# Substitutions in a minibinder against an anti-sigma factor antagonist

The target is an anti-sigma factor antagonist from Streptosporangiales.

Target sequence: MPSLTLAHQHLSGVTVVAVTGEMDATNRADLEAYLKEARAAPAERLVFDLSGVPFMDSSGLHVLLKCATDCLKAGGVVHLAGVQPLPARLFEITGVVAHLPVHERVEDAIAAALDSSERSS

Starting binder sequence: PNWLFVLPIMDRMISLMEEYWRKKRNGEPFTEDERFLARAFPADAGLDPEEGRRRLVEFFESFFFDN

Structure prediction before any mutation:
Amino acid sequence: MPSLTLAHQHLSGVTVVAVTGEMDATNRADLEAYLKEARAAPAERLVFDLSGVPFMDSSGLHVLLKCATDCLKAGGVVHLAGVQPLPARLFEITGVVAHLPVHERVEDAIAAALDSSERSS
Amino acid sequence: PNWLFVLPIMDRMISLMEEYWRKKRNGEPFTEDERFLARAFPADAGLDPEEGRRRLVEFFESFFFDN
């Protein structure tokens, strides 16, 4: 029975949260608590790496959307990456995909979160 | 940035679950999307329509009252 594994990294103003395992009612509280710890600021660039999530139910969706809306309310940005087929179908049926950018790769999500406007470097 | 995007999501979830419960009660065939929703929302779909509706309302309210 897969357990939920959580990790995060702060990268020059981007917080990447990687989730591995199913996101459901059995682990919602652990996920919520971890997200509160992992957030660097209310208004941050937030990337969810969902490449390790094979399944998400309504409880998992609730936690994801709550975290995303709190970040957006504060003026931050939210990107999703690596969404597997079952959560992708959930996002399509509920309409999430129309409002949160989804990237195939975490690296693409990080790049998009870092720079909405180009700078010479 | 339109964090109110949860409103249309909630409306769609309520509509889909109510149609699911209507078909379940009447013995009507489910679409592929409805079968998928039953797997994704087992606590909402399988226990009690009143409890399922309560959970959806609570889900909706959390975006407006937790800050």

All structures and binding effects described here are computational predictions, not measurements.

## 1. F36L

Consider F36L, which is predicted to improve binding over the starting design. In the binder's second helix, Phe36 lies against target residues Leu86, Arg89, Leu90 and Ile93. The smaller leucine keeps only Arg89 and Leu90. Binder Ala40 replaces Phe41 against target Leu90, and the backbone of binder Glu32 loses its hydrogen bond to target Arg89. Less bulk may let the helix settle more comfortably on this patch. F36L is carried forward.

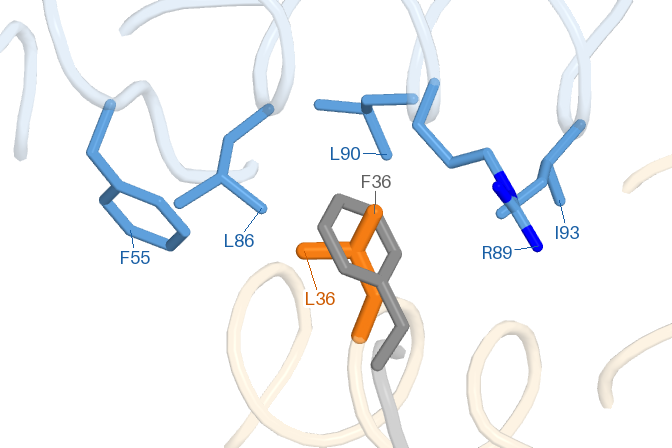
F36L beside target Phe55, Leu86, Arg89, Leu90 and Ile93, with the old side chain in gray, the new one in orange and target residues in blue. Each close-up shows one of several predicted models, with close polar atoms joined by dashes; the description keeps to bonds found in a majority of the models.

## 2. D33T

With D33T, the binder is predicted to underperform the best design so far. Asp33, in the binder's second helix, forms a salt bridge with target Arg89 and touches Ile93. Threonine still reaches both, but offers the arginine only a neutral hydrogen bond. Losing the charge pair is the likely cost, and Asp33 stays.

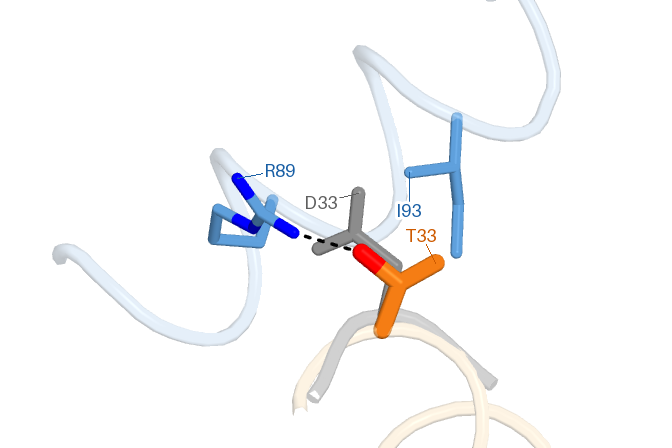
D33T with target Arg89 and Ile93.

## 3. N2P

If N2P is made, binding is expected to be comparable. Asn2, in the binder's N-terminal loop, rests against target Leu72, which proline only grazes. This contact appears to matter little, and the substitution is not adopted.

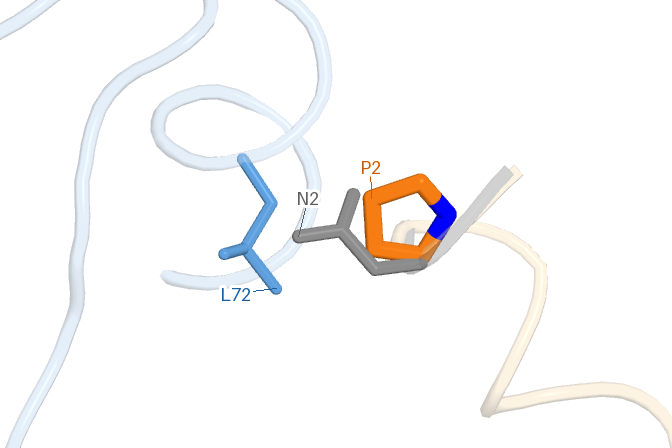
N2P with target Leu72.

## 4. L16Y

L16Y weakens predicted binding. Leu16, in the binder's first helix, contacts target Ile93, as does the tyrosine. Along the same helix, however, binder Arg12 loses its packing against target Ile93 and Thr94, and binder Ile9 separates from target His99. The larger ring may shift the helix away from the surface. Leu16 is retained.

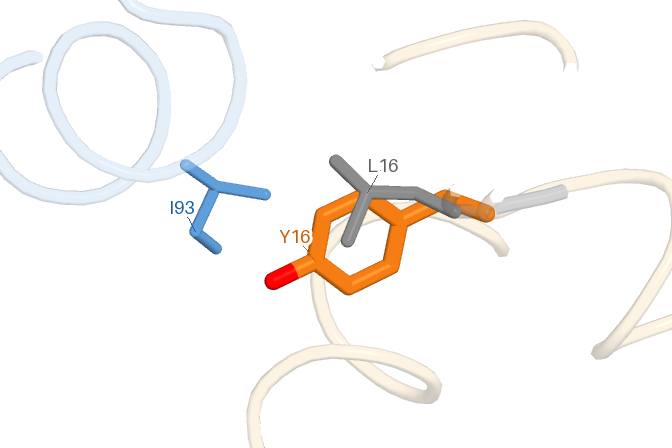
L16Y with target Ile93.

## 5. R12M

The R12M variant falls short of the best design so far in predicted binding. Arg12, in the binder's first helix, donates a hydrogen bond to the backbone of target Ile93 and lies along Ile93 and Thr94. Methionine is also long and flexible, but it has no side-chain donor and keeps only the Thr94 contact. This suggests that the arginine's polar tip is useful, and Arg12 stays.

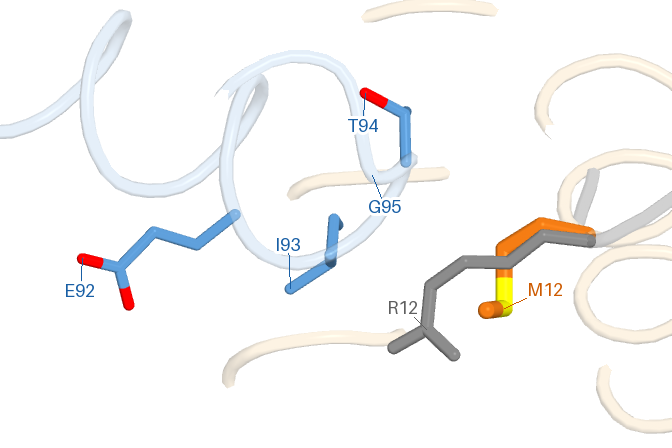
R12M with target Glu92, Ile93, Thr94 and Gly95.

## 6. R12W

If R12W is made, binding is expected to be far poorer. The complex cannot be modelled reliably, so there are no new contacts to compare with those that arginine makes to target Ile93 and Thr94. A rigid indole may fit badly where a flexible chain reaches the target backbone, although this is conjecture. The substitution is dropped.

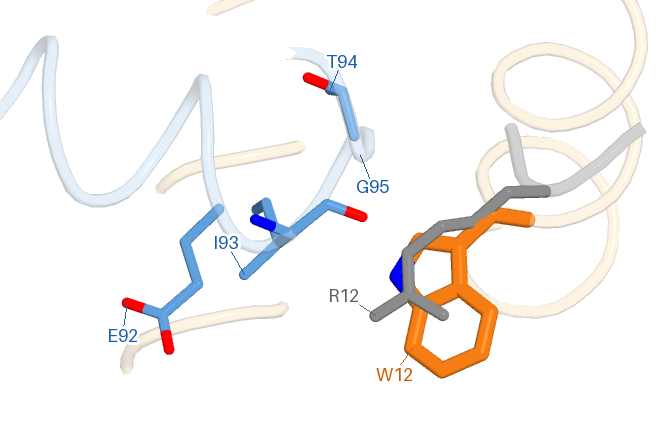
R12W with target Glu92, Ile93, Thr94 and Gly95.

## 7. F41H

Next is F41H, which is predicted to hurt binding severely. Phe41 sits in the loop after the binder's second helix and touches target Ser58, as does histidine. The surrounding contacts rearrange: binder Leu36 gains target Phe55, and binder Ala40 trades target Leu90 for Asp57. Binder Phe59 also leaves target Ser58, and binder Ser62 loses its hydrogen bond to target His62. The nonpolar phenyl ring may organize this region in a way that the smaller, polar imidazole cannot. Phe41 is retained.

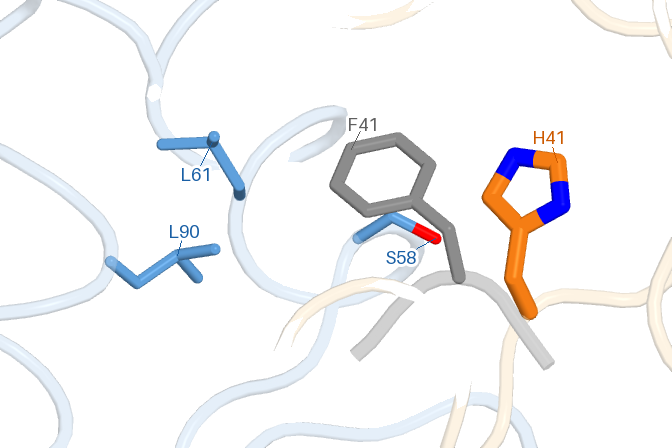
F41H with target Ser58, Leu61 and Leu90.

## 8. F5S

With F5S, the binder is computed to bind less well than the best design so far. Phe5, in the binder's first helix, fills a largely hydrophobic site formed by target Leu65, Thr69, Leu72, His99 and Leu100. Serine merely brushes His99. Binder Asn2, Trp3 and Ile9 also lose contact with target Leu72, Lys73 and Val96, respectively. The ring probably anchors this end of the binder, and Phe5 stays.

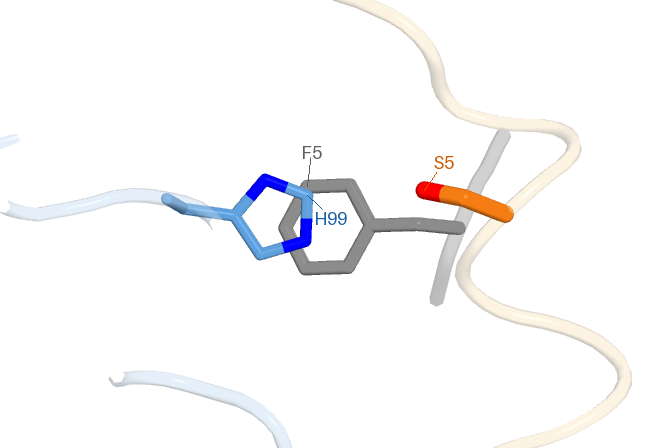
F5S with target His99, the previous binder superimposed on the new pose.

## 9. L16T

If L16T is made, predicted binding is poorer. The short threonine makes no stable contact with the target, whereas leucine reaches target Ile93. Binder Arg12 shifts its packing from target Ile93 to Gly95, while binder Leu36 and Arg39 lose target Leu90 and Phe55, respectively. Together with L16Y, this suggests that the position suits a nonpolar side chain of intermediate size. Leu16 is again retained.

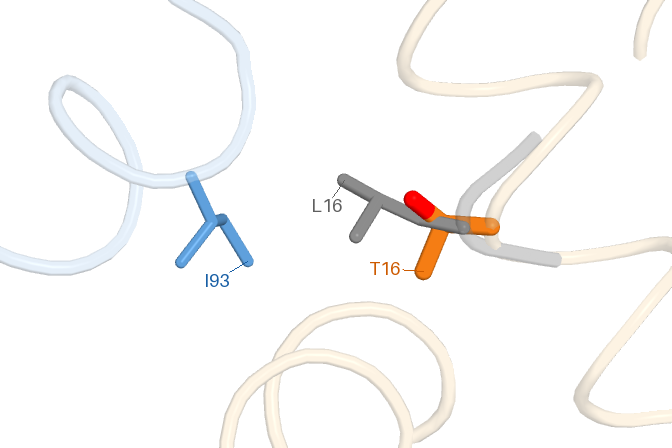
L16T with target Ile93.

## 10. N67R

N67R leaves predicted binding about the same. At the binder's C-terminus, neither asparagine nor arginine engages the target consistently, so the added charge seems to find no partner. The substitution is not adopted.

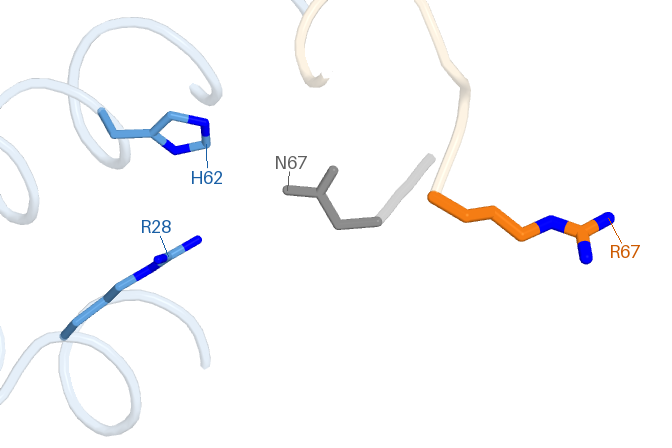
N67R with target Arg28 and His62.

## 11. F59N

The F59N variant is predicted to perform like the best design so far. Phe59, in the binder's third helix, lies against target Ser58 and His62. With asparagine, this packing gives way to a backbone hydrogen bond with His62, and binder Ser62 loses its own hydrogen bond to that histidine. The changes may offset one another, or the ring may contribute little. The design keeps Phe59.

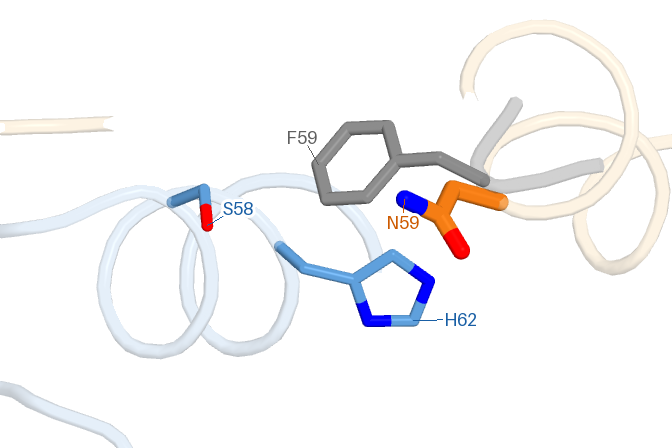
F59N with target Ser58 and His62.

## 12. F59I

If F59I is made instead, binding is expected to be poorer. Isoleucine loses target Ser58 but still touches His62 and forms a backbone hydrogen bond with it. Binder Ile9 moves from target His99 to Leu65, and binder Ala40 loses target Leu90. Because asparagine is tolerated, removal of the ring alone does not explain the result. The β-branched shape of isoleucine may disturb how the helix sits. Phe59 stays.

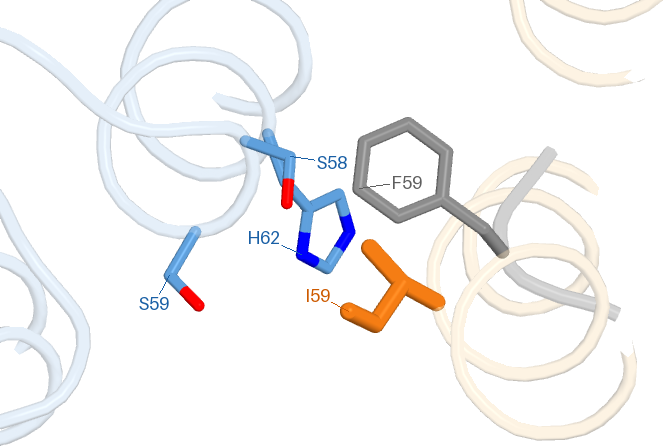
F59I with target Ser58, Ser59 and His62.

## 13. L36W

Consider L36W, which is predicted to hurt binding. Tryptophan keeps the leucine's contacts with target Arg89 and Leu90 and adds Leu86 and Ile93, much like the original phenylalanine. Binder Phe41 takes the place of Ala40 against target Leu90, and binder Ile9 and Pro42 gain target Leu65 and Asp57, respectively. However, binder Asp33 loses target Ile93, and binder Arg39 loses target Phe55.

Both aromatic residues thus touch more of the target than leucine yet fare worse, suggesting that their bulk compromises the fit of neighboring residues. Leu36 is retained.

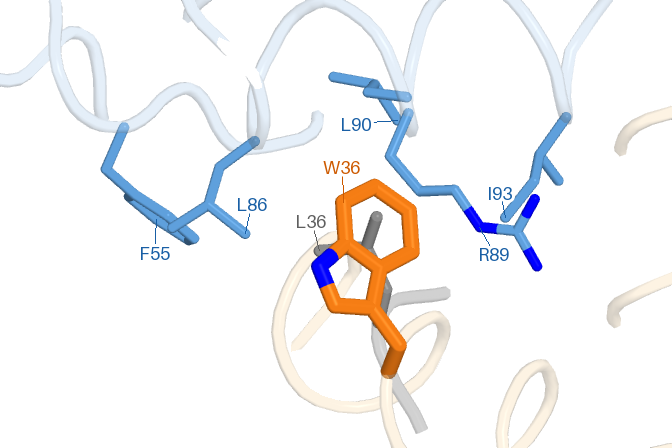
L36W with target Phe55, Leu86, Arg89, Leu90 and Ile93.

## 14. F63I

With F63I, the binder is predicted to outperform the best design so far. Phe63, in the binder's third helix, contacts target His62, Leu65 and Lys66. Isoleucine preserves these contacts and adds Thr69, with no changes elsewhere. A compact, branched side chain may nest better along this face of the target helix than a flat ring. F63I is carried forward.

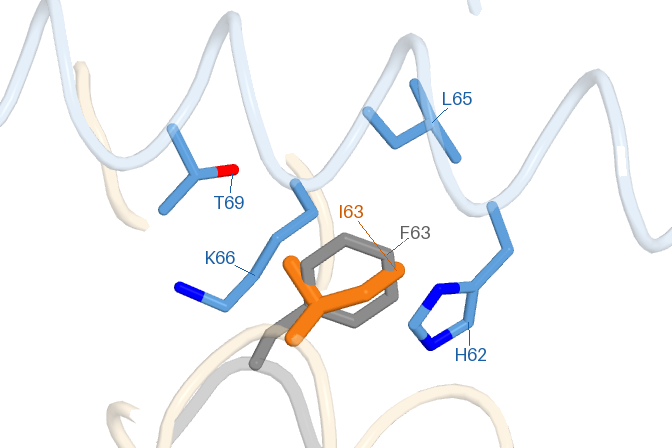
F63I with target His62, Leu65, Lys66 and Thr69.

## 15. M13V

If M13V is made, binding is expected to be better. At this position in the binder's first helix, methionine and valine both contact target Thr94. The only other difference is that binder Arg12 no longer packs against target Ile93, so the contacts do not explain the gain. Valine has less flexibility to lose on binding, which may contribute. M13V is carried forward.

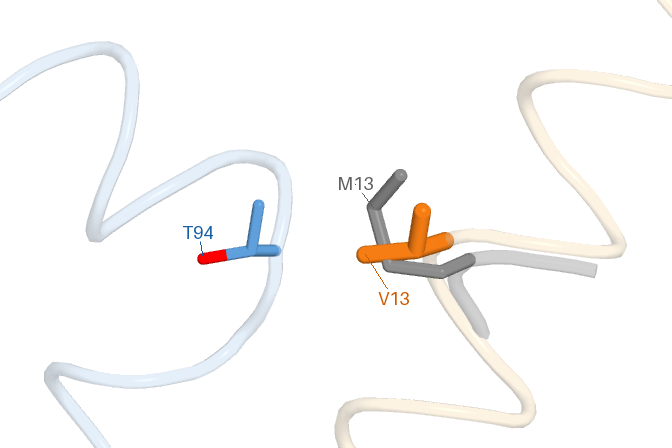
M13V with target Thr94.

## 16. D44F

D44F improves predicted binding. Asp44, in the loop between the binder's second and third helices, has no lasting contact with the target, and phenylalanine only skims target Ser58. So slight a contact hardly accounts for the result. Removing a charge near the interface or stabilizing the loop could play a part. D44F is carried forward.

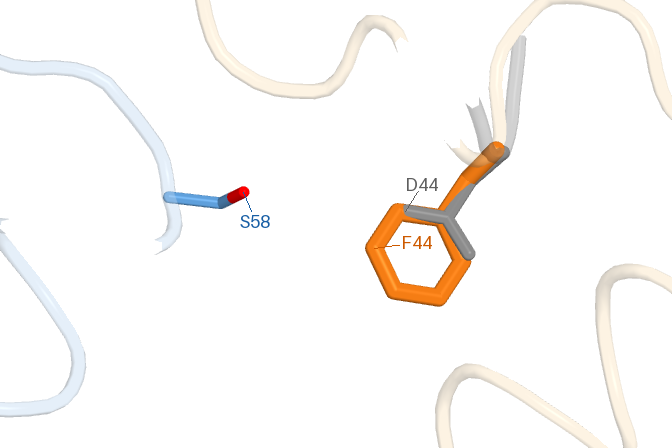
D44F with target Ser58.

## The resulting design and the target's preferences

The best design overall carries M13V/F36L/D44F/F63I. It is predicted to bind far better than the starting design, and its interface is modelled with confidence.

Final binder sequence: PNWLFVLPIMDRVISLMEEYWRKKRNGEPFTEDERLLARAFPAFAGLDPEEGRRRLVEFFESIFFDN

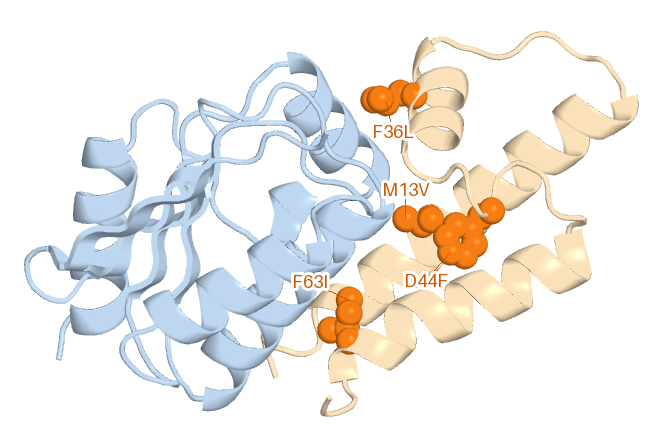
The whole final complex, with the target in pale blue, the binder in pale orange and the M13V/F36L/D44F/F63I side chains as orange spheres.

The predictions favor a mostly hydrophobic interface with side chains sized to each site. Along the target helix bearing His62, Leu65, Thr69 and Leu72, they favor a large nonpolar anchor at binder Phe5 and a compact isoleucine at binder position 63. Around target Leu90, Ile93 and Thr94, they favor modest aliphatic residues on the binder: Val13, Leu16 and Leu36. In the binder loop near target Ser58, phenylalanine is preferred at positions 41 and 44, for reasons the direct contacts leave unclear.

Among the binder's polar residues, the predictions favor Asp33, which pairs with target Arg89, and Arg12. The hydrogen bond from Arg12 to the target backbone is not seen in the final model, so it may not be the whole reason for that preference. Binder positions 2 and 67 tolerate the substitutions tried, and position 59 accepts asparagine but not isoleucine.

The changes to avoid, on these predictions, are shrinking the anchor at position 5 to a small polar residue, neutralizing position 33, straying from leucine's size at position 16 and placing an aromatic ring at position 36. Tryptophan at position 12 and histidine at position 41 carry the largest predicted penalties.